# Side-chain changes in an antibody Fv directed at a DUF7660 domain-containing protein

Target, a DUF7660 domain-containing protein: MNSLNDTTWVRTRADLVAYVQQLSQEALNPANGWENRSLDRYLEALGAWTDDMDGWFLNRGERAPEQPDWSLIADMLRAACFYE

Starting antibody Fv: VH: EVQLVESGGGLVQPGGSLRLSCAASGFTFSDRRMNWVRQAPGKGLEWVGEIKRKSNGYTTHYAESVKGRFTISRDDSKNSLYLQMNSLKTEDTAVYYCARLLISSGPSYRLSRSFDPWGQGTTVTVSS VL: DIVMTQTPLSLSVTPGQPASISCKSSQSFNSPSRLSQINWVLQKPGQSPQRLIYELSKRASGVPDRFSGSGSGTDFTLKISRVEAEDVGVYYCMQTLEGYTFGQGTKLEIK

Co-folded model of the target and the binder:
């Protein structure tokens, strides 16, 4: 709904586009609470979270997918806002 | 019950080699990154190195004090972690622990790293 | 390398009294994500190390609520509100942000 932390609705390419548009709007808000506000820090966080993400799935009783789906891409993009 | 059991410690002369093993049970070993940590007699804990999972390419990293001399490997089919120690020095004398890396989830996609559990340790003595 | 410096290195406490152990890092942990990489490890006499606190302030399973972790920037603290005889051991802070480094350890003894 209005939380960018819920990516379970992101199932199609069009859903991901909508998700990223919402994320882009949040990026314009200086009070958004993002830890990574420059491109280099954001990209570093994206790689680091993706490297560590198996732990996130295991903690949820799941296995990390071998291939990304649209929801996982949204997870990665959201995590990169905060992860270091 | 989650367990880590080290073995292969012993007495060795400077310049010698030794191979330590860590047998894991009670969890899916192939899903976890693994570490070696050592403790010299009467001293604190010193991280030795890590090995990641297959999905991370089995990448390894080492403390500067052992880089080039120690090699970490794993055999996921045997639930086993190994430490090959070459060109041993007296300052390598320590109890060696294996430790499982846990990655825990926090709010806002935060992931945190910690060691749990630790093995019981195996003693390496490097002495003339 | 991130250096973790503990004070005091030794602490003698009367049972029932509070204890506080300080850990100072050579680099700032200036975000919640970085702070989540601060750990505390306990090694009781004759035992292997065990996880005590992870994610800065979360207690490991079985750790009593008299233990608390906190901190920001370069300064981190482990507090024990009422020390008990079973708390004897060496306490290590640990960072997992860049590699893994431990403080020197703080030996807690009962007076």
């Amino acid at each position: 709904m209005n939380s960018l932390n819920d990516t379970t609705w992101v199932r199609t390419r069009a859903d991901l586009v909508a998700y990223v548009q919402q994320l882009s709007q949040e990026a314009l808000n200086p009070a958004n609470g993002w830890e990574n506000r420059s491109l280099d820090r954001y990209l570093e966080a994206l790689g680091a979270w993706t490297d560590d993400m198996d732990g996130w799935f295991l903690n949820r009783g799941e296995r990390a997918p071998e291939q990304p789906d649209w929801s996982l891409i949204a997870d990665m993009l959201r995590a990169a806002c905060f992860y270091e | 019950e989650v367990q880590l059991v080290e073995s292969g410690g012993g007495l060795v002369q400077p310049g010698g080699s030794l191979r330590l093993s860590c047998a894991a049970s009670g969890f899916t070993f192939s899903d976890r990154r693994m570490n070696w940590v050592r403790q010299a007699p009467g001293k604190g804990l010193e991280w030795v190195g890590e090995i990641k999972r297959k999905s991370n390419g089995y990448t390894t990293h080492y403390a500067e004090s052992v880089k080039g001399r120690f090699t970490i490997s794993r055999d996921d089919s045997k639930n086993s972690l190994y430490l090959q120690m070459n060109s041993l020095k007296t300052e390598d004398t320590a109890v060696y622990y294996c430790a499982r890396l846990l990655i825990s989830s926090g709010p806002s996609y935060r992931l945190s790293r910690s060691f749990d559990p630790w093995g019981q340790g195996t003693t390496v003595t490097v002495s003339s | 390398d991130i250096v973790m410096t503990q004070t005091p290195l030794s602490l003698s406490v009367t049972p029932g009294q509070p204890a506080s152990i300080s850990c100072k890092s050579s680099q700032s942990f200036n975000s919640p994500s970085r702070l989540s990489q601060i750990n505390w490890v306990l090694q009781k006499p004759g035992q292997s190390p065990q996880r005590l606190i992870y994610e800065l302030s979360k207690r490991a399973s079985g750790v009593p609520d008299r233990f608390s972790g906190s901190g920001s920037g370069t300064d981190f603290t482990l507090k024990i509100s009422r020390v008990e005889a079973e708390d004897v051991g060496v306490y290590y802070c640990m960072q997992t942000l860049e590699g893994y480094t431990f403080g020197q350890g703080t030996k807690l003894e009962i007076k």

The starting Fv covers a largely helical site on the target. Its CDR-H3 lies against a hydrophobic patch formed by W49, W56, A79, F82 and Y83. CDR-H1 and CDR-H2 face the acidic cluster of D51, D52 and D54, while CDR-L1 meets the loop residues E35 and E84.

Binder residues carry H: for the heavy chain or L: for the light chain, and target residues have no prefix. Numbering runs sequentially along each chain and follows no antibody scheme. All structures and effects on binding are computed estimates that have not been tested by experiment. Each trial is compared with the parent, meaning the best design up to that point.

## Polar contacts and the edges of the hydrophobic patch

Trial 1 makes the changes H:K52Y/H:R113Y. In the parent, H:K52 forms a salt bridge with D51, and H:R113 forms one with D52 while hydrogen bonding to Y83. Introducing the pair is predicted to lower binding, and the parent stays. The variant cannot be placed reliably on the target, so its contacts are unknown. Loss of positive charge beside the aspartates is a plausible cause, though neither change is tested alone.

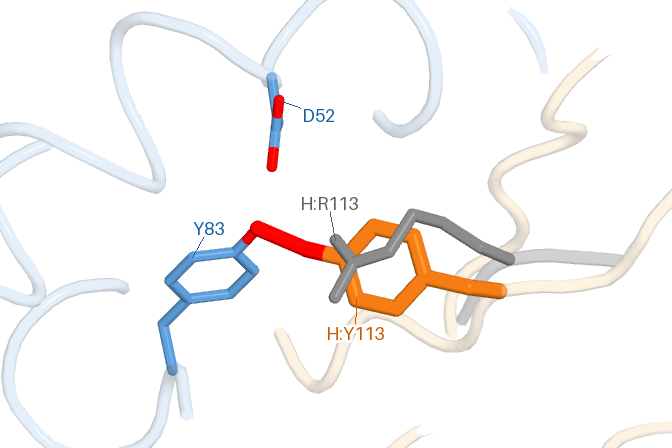
H:R113Y beside D52 and Y83, with the old side chain in gray, the new one in orange and target residues in blue. Throughout, dashed lines are the polar contacts of just the one model drawn; only those that persist from model to model count as bonds in the text.

Trial 2 tests H:S105V/L:S33L. H:S105 hydrogen bonds to N59, and L:S33 rests against Y83 and E84, bonding to the backbone of the latter. For this variant, the predicted affinity declines, and both serines stay. The model settles on no dependable binding mode. Both changes replace a small hydroxyl group with nonpolar bulk, so lost hydrogen bonds or crowding at either position may be responsible.

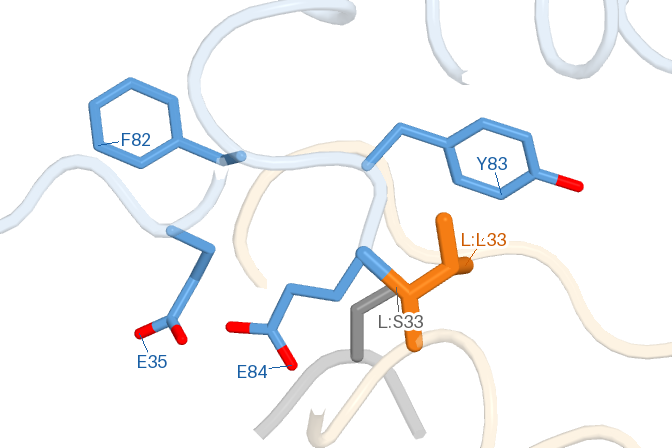
L:S33L with target residues E35, F82, Y83 and E84.

Trial 3 makes the single change H:S108N at a serine that lies against F82. Carrying it, the modeled complex appears more stable than the parent, and the change is kept. The asparagine touches F82 just as the serine does, so the contacts at this step do not explain the gain.

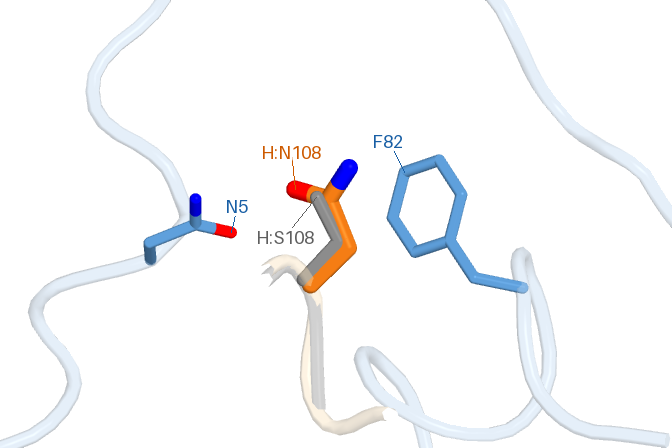
H:S108N with target residues N5 and F82.

Trial 4 tests H:R32Y/L:E98K. H:R32 only grazes L58, and L:E98 has no consistent contact with the target. Introducing the pair is expected to raise binding, and both changes pass into the parent. H:Y32 now sits against L58, L:K98 still has no regular partner, and the hydrogen bond from H:S105 to N59 is lost. An aromatic ring may suit the leucine better than a charged group, and the lysine may complement the acidic target from a distance. The trial cannot separate these effects.

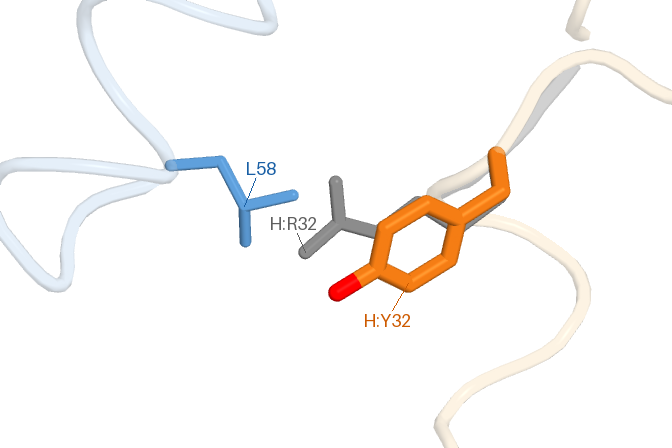
H:R32Y next to target residue L58.

## The acidic cluster and the center of the hydrophobic patch

Trial 5 tests H:N56Q/H:Y109D. H:N56 hydrogen bonds to the side chain and backbone of D51. H:Y109 nestles among W49, W56, D75, R78 and A79, with hydrogen bonds to D75 and, through its own backbone, to W49. For this variant, the computed affinity declines sharply, and the parent stays. No reliable complex emerges. An aspartate would remove the ring and put negative charge near D75, which is probably costly, but the longer glutamine may contribute too.

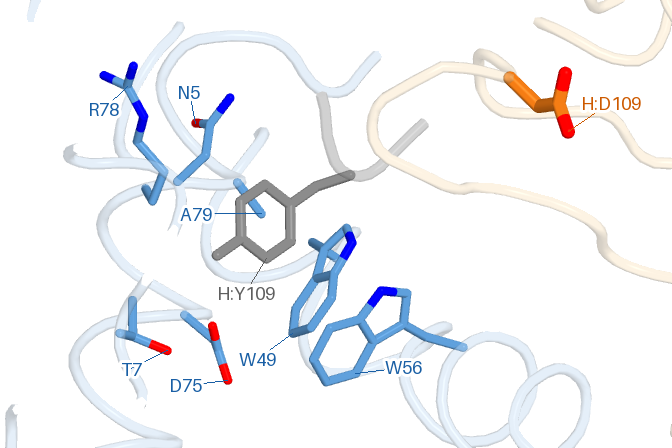
H:Y109D, with the variant laid onto the parent's pose, among W49, W56, D75, R78 and A79.

Trial 6 tests H:S55R/H:L111M. H:S55 makes marginal contact with D54, whereas H:L111 fits against W49, D52, W56 and Y83. Carrying both changes, the modeled complex appears far less stable than the parent, and neither is kept.

H:R55 forms salt bridges with D54 and E66 and bonds to the A64 backbone, while H:M111 keeps the leucine's neighbors. Other polar contacts appear at N59 and E35, although H:R33 loses its bond to the D51 backbone. These contacts do not account for so large a loss, and they show that a busier interface need not rank higher.

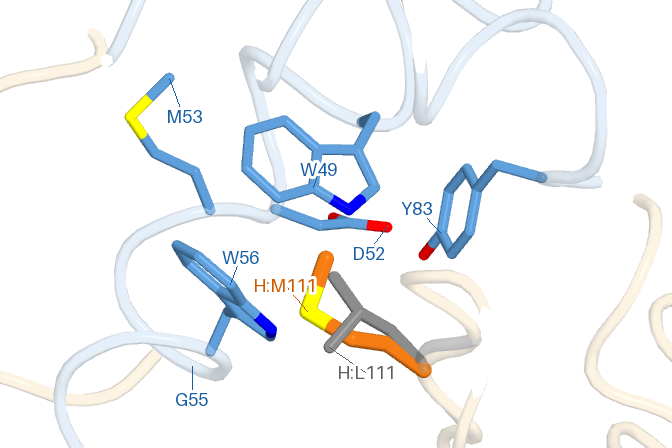
H:L111M among target residues W49, D52, W56 and Y83.

Trial 7 makes the change H:N56W, replacing the asparagine that hydrogen bonds to D51. Introducing the tryptophan is predicted to lower binding, so the asparagine stays. The indole leans on D51 but bonds to neither its side chain nor its backbone. Surface contact alone seems a poor substitute for a polar interaction here.

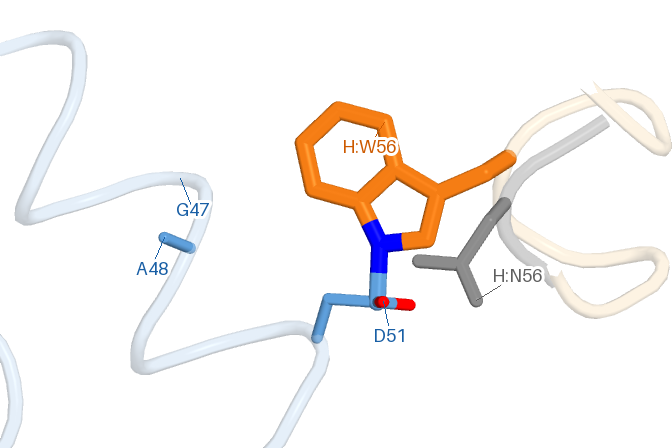
H:N56W, with the parent laid onto the variant's pose, near G47, A48 and D51.

Trial 8 tests H:R33K. In the parent, this arginine bonds to the D51 backbone and lies against D52 in a salt bridge. For the lysine variant, the predicted affinity holds steady, and the parent is retained. H:K33 preserves the backbone bond and pairs with both D51 and D52. Either basic side chain can apparently supply the charge and the hydrogen bond donor that suit this spot.

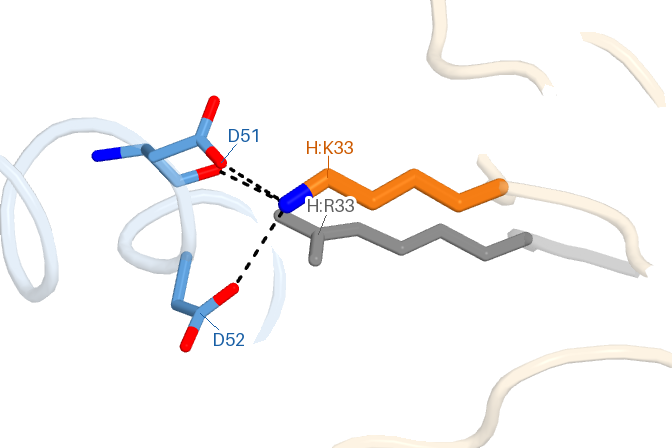
H:R33K with target residues D51 and D52.

Trial 9 tests H:Y109P/L:R34S. H:Y109 occupies the pocket beside W49 and W56, and L:R34 forms a salt bridge with E84 while lying close to the like-charged R41. Carrying the pair, the complex is predicted to be much less stable than the parent, which stays. The variant's placement is too uncertain to assign contacts. Proline lacks both an aromatic ring and a backbone NH and could distort CDR-H3, but this trial alone cannot divide the loss between the changes.

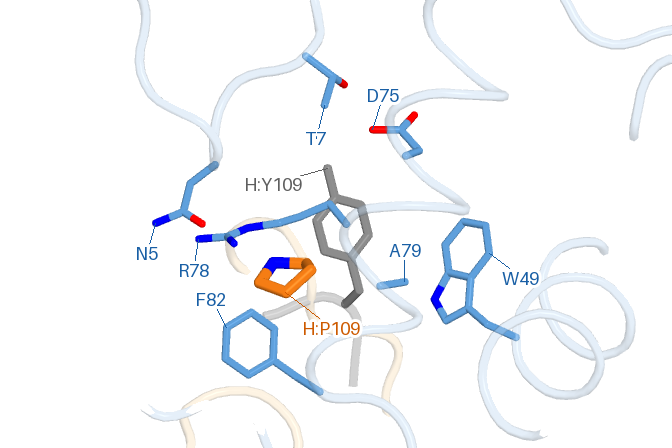
H:Y109P with target residues W49, D75, R78, A79 and F82.

Trial 10 makes the change H:S55Y at the serine that brushes D54. Introducing the tyrosine is expected to lower binding, and it is not carried forward. The ring reaches A64 and E66, and H:S105 regains its bond to N59, so the contacts offer no clear cause. Both larger residues tried here occur in poorer variants, which suggests a preference for a small side chain, although the arginine is not tested alone.

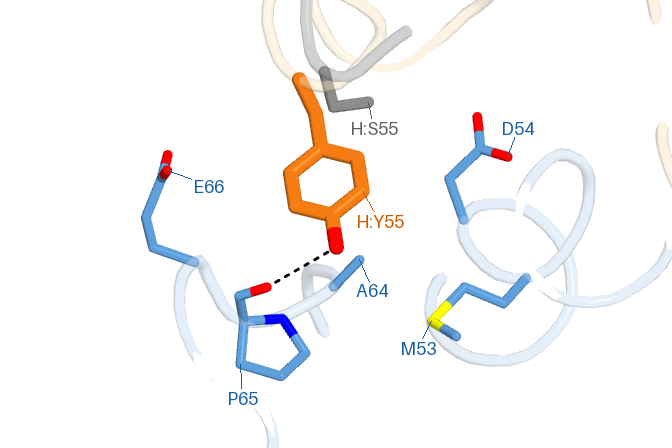
H:S55Y near target residues D54, A64 and E66.

Trial 11 tests H:Y109H, changing the ring that contacts W49, W56, D75, R78 and A79. For this variant, the modeled affinity declines steeply, and the tyrosine stays. Histidine keeps all of those neighbors and the hydrogen bonds to W49 and D75, and it also touches N5. The list of partners therefore does not explain the drop. A smaller, more polar ring probably fills the pocket less well.

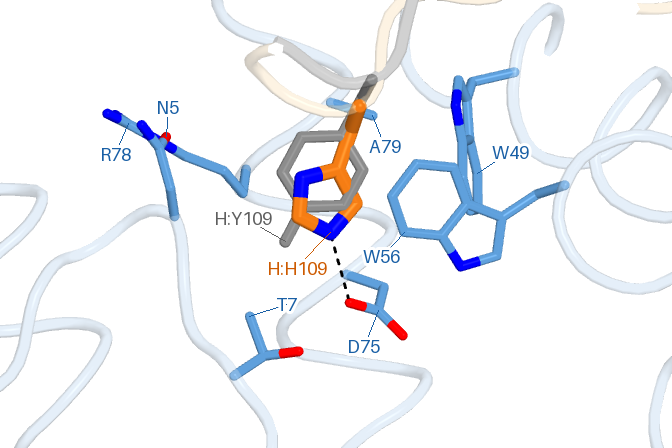
H:Y109H among N5, W49, W56, D75, R78 and A79.

## Charged positions around E84 and D54

Trial 12 makes the change L:R34S alone, removing the arginine that pairs with E84 and sits near R41. Carrying the serine, the modeled complex appears more stable, and this variant becomes the parent. L:S34 still touches E84, without a salt bridge, while H:Y109 gains contact with N5 and L:S33 with Y83. Relief of repulsion from R41 may outweigh the lost ion pair. The result also points to the proline as the likely source of the loss in trial 9.

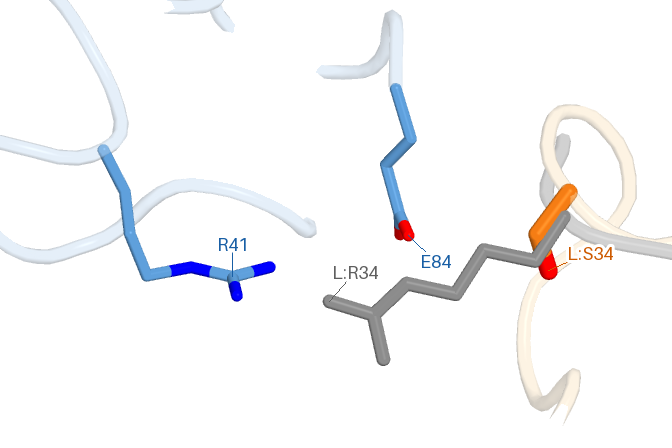
L:R34S with target residues R41 and E84.

Trial 13 tests H:R53T. The arginine lies along D54 and forms a salt bridge with it, but also comes close to R63. Introducing the threonine is predicted to raise binding, and the change is kept. H:T53 scarcely reaches D54, H:N56 loses its bond to the D51 side chain, and H:I103 loses contact with D52. Since the gain comes despite these losses, removal of positive charge near R63 is a reasonable explanation.

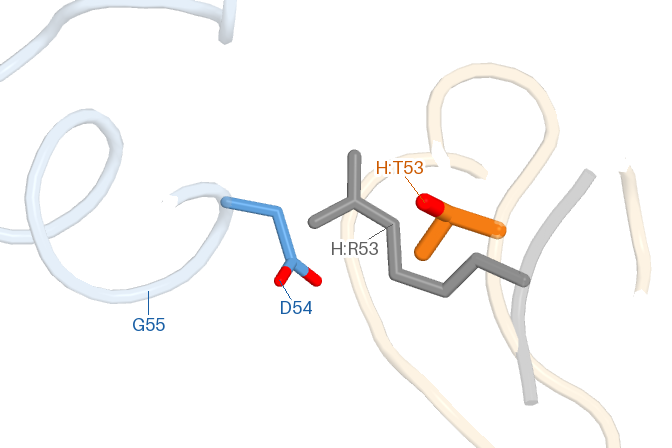
H:R53T beside target residues D54 and G55.

## Heavy-chain contacts around W49 and D51

Trial 14 makes the change H:L111M alone, at the leucine set against W49, D52, W56 and Y83. For this variant, the computed affinity declines, and the leucine stays. Methionine touches the same residues, and H:N56 recovers its bond to the D51 side chain, so no lost contact explains the result. The branched, less flexible leucine may fit the aromatic surface better. This change may thus account for part of the loss in trial 6.

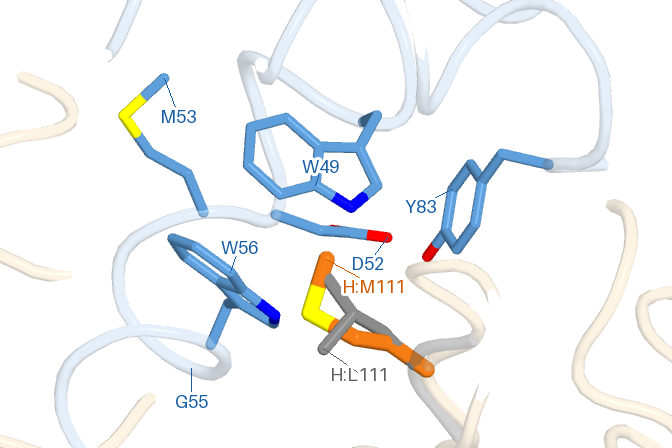
H:L111M with W49, D52, W56 and Y83 around it.

Trial 15 tests H:N56H. In the current parent, the asparagine bonds only to the backbone of D51. Carrying the histidine, the modeled complex appears about as stable as the parent, which is retained. H:H56 keeps that bond and adds contact with D51 and D54, while H:S105 again bonds to N59. Taken with the tryptophan result, this suggests that the backbone hydrogen bond matters more than added surface.

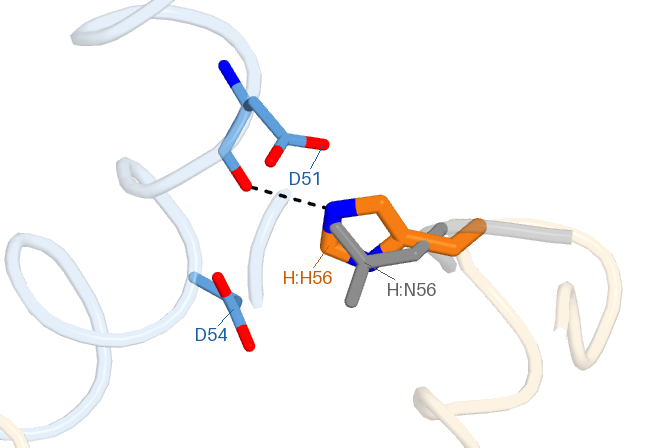
H:N56H next to target residues D51 and D54.

Trial 16 tests H:Y109N. The tyrosine now contacts N5 and bonds to its backbone, in addition to its partners W49, W56, D75, R78 and A79. Introducing the asparagine is predicted to lower binding greatly, and the parent stays. H:N109 holds on to W49 and A79 and bonds to the D75 backbone, but no longer reaches N5, W56 or R78. The neighboring H:N108 also loses a hydrogen bond to N5. The short amide most likely leaves much of the pocket empty.

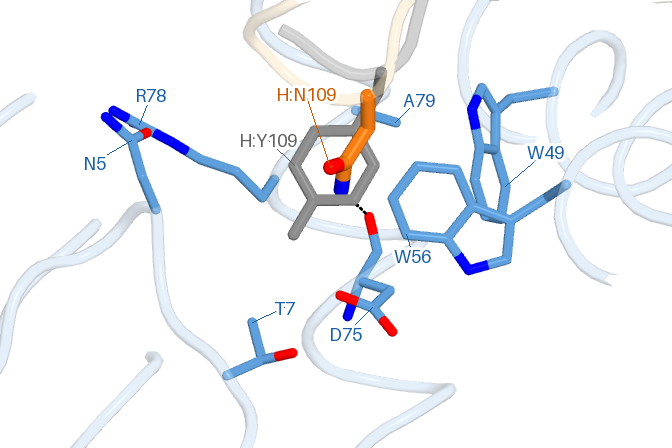
H:Y109N among N5, W49, W56, D75, R78 and A79.

## The interface as a whole

The best design overall carries H:R32Y/H:R53T/H:S108N/L:R34S/L:E98K. It is predicted to bind far better than the starting Fv, and its interface is modeled with confidence. In this model H:N108 hydrogen bonds to N5 and L:K98 forms a salt bridge with E44. Neither contact is evident when those changes first enter, so they remain tentative explanations.

Final antibody Fv: VH: EVQLVESGGGLVQPGGSLRLSCAASGFTFSDYRMNWVRQAPGKGLEWVGEIKTKSNGYTTHYAESVKGRFTISRDDSKNSLYLQMNSLKTEDTAVYYCARLLISSGPNYRLSRSFDPWGQGTTVTVSS VL: DIVMTQTPLSLSVTPGQPASISCKSSQSFNSPSSLSQINWVLQKPGQSPQRLIYELSKRASGVPDRFSGSGSGTDFTLKISRVEAEDVGVYYCMQTLKGYTFGQGTKLEIK

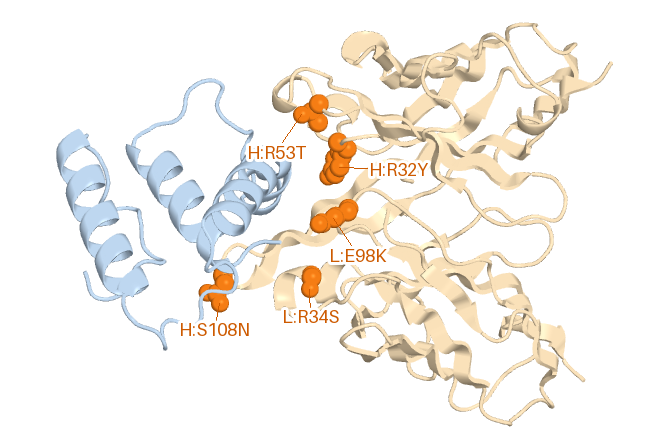
The whole final complex, with the target in pale blue, the binder in pale orange and the side chains that differ from the start as orange spheres.

The predictions favor a binder anchored in the hydrophobic patch by tyrosine at H:109 and leucine at H:111. Every variant that replaces the tyrosine fares far worse, even with histidine, and methionine falls short of the leucine. Opposite D51 and D52, they favor positive charge, with arginine or lysine at H:33 and, on the evidence of a paired change, retention of H:K52 and H:R113. H:56 is best served by a residue that bonds to the D51 backbone, such as asparagine or histidine.

Toward the rim, the preferred designs have asparagine at H:108, the combination of H:Y32 and L:K98, and small neutral residues at H:53 and L:34. The predictions disfavor added bulk at H:55, tryptophan at H:56, and nonpolar replacement of H:S105 and L:S33 together. They also disfavor arginine close to the target's R41 or R63, even where it forms a salt bridge with a nearby acidic residue.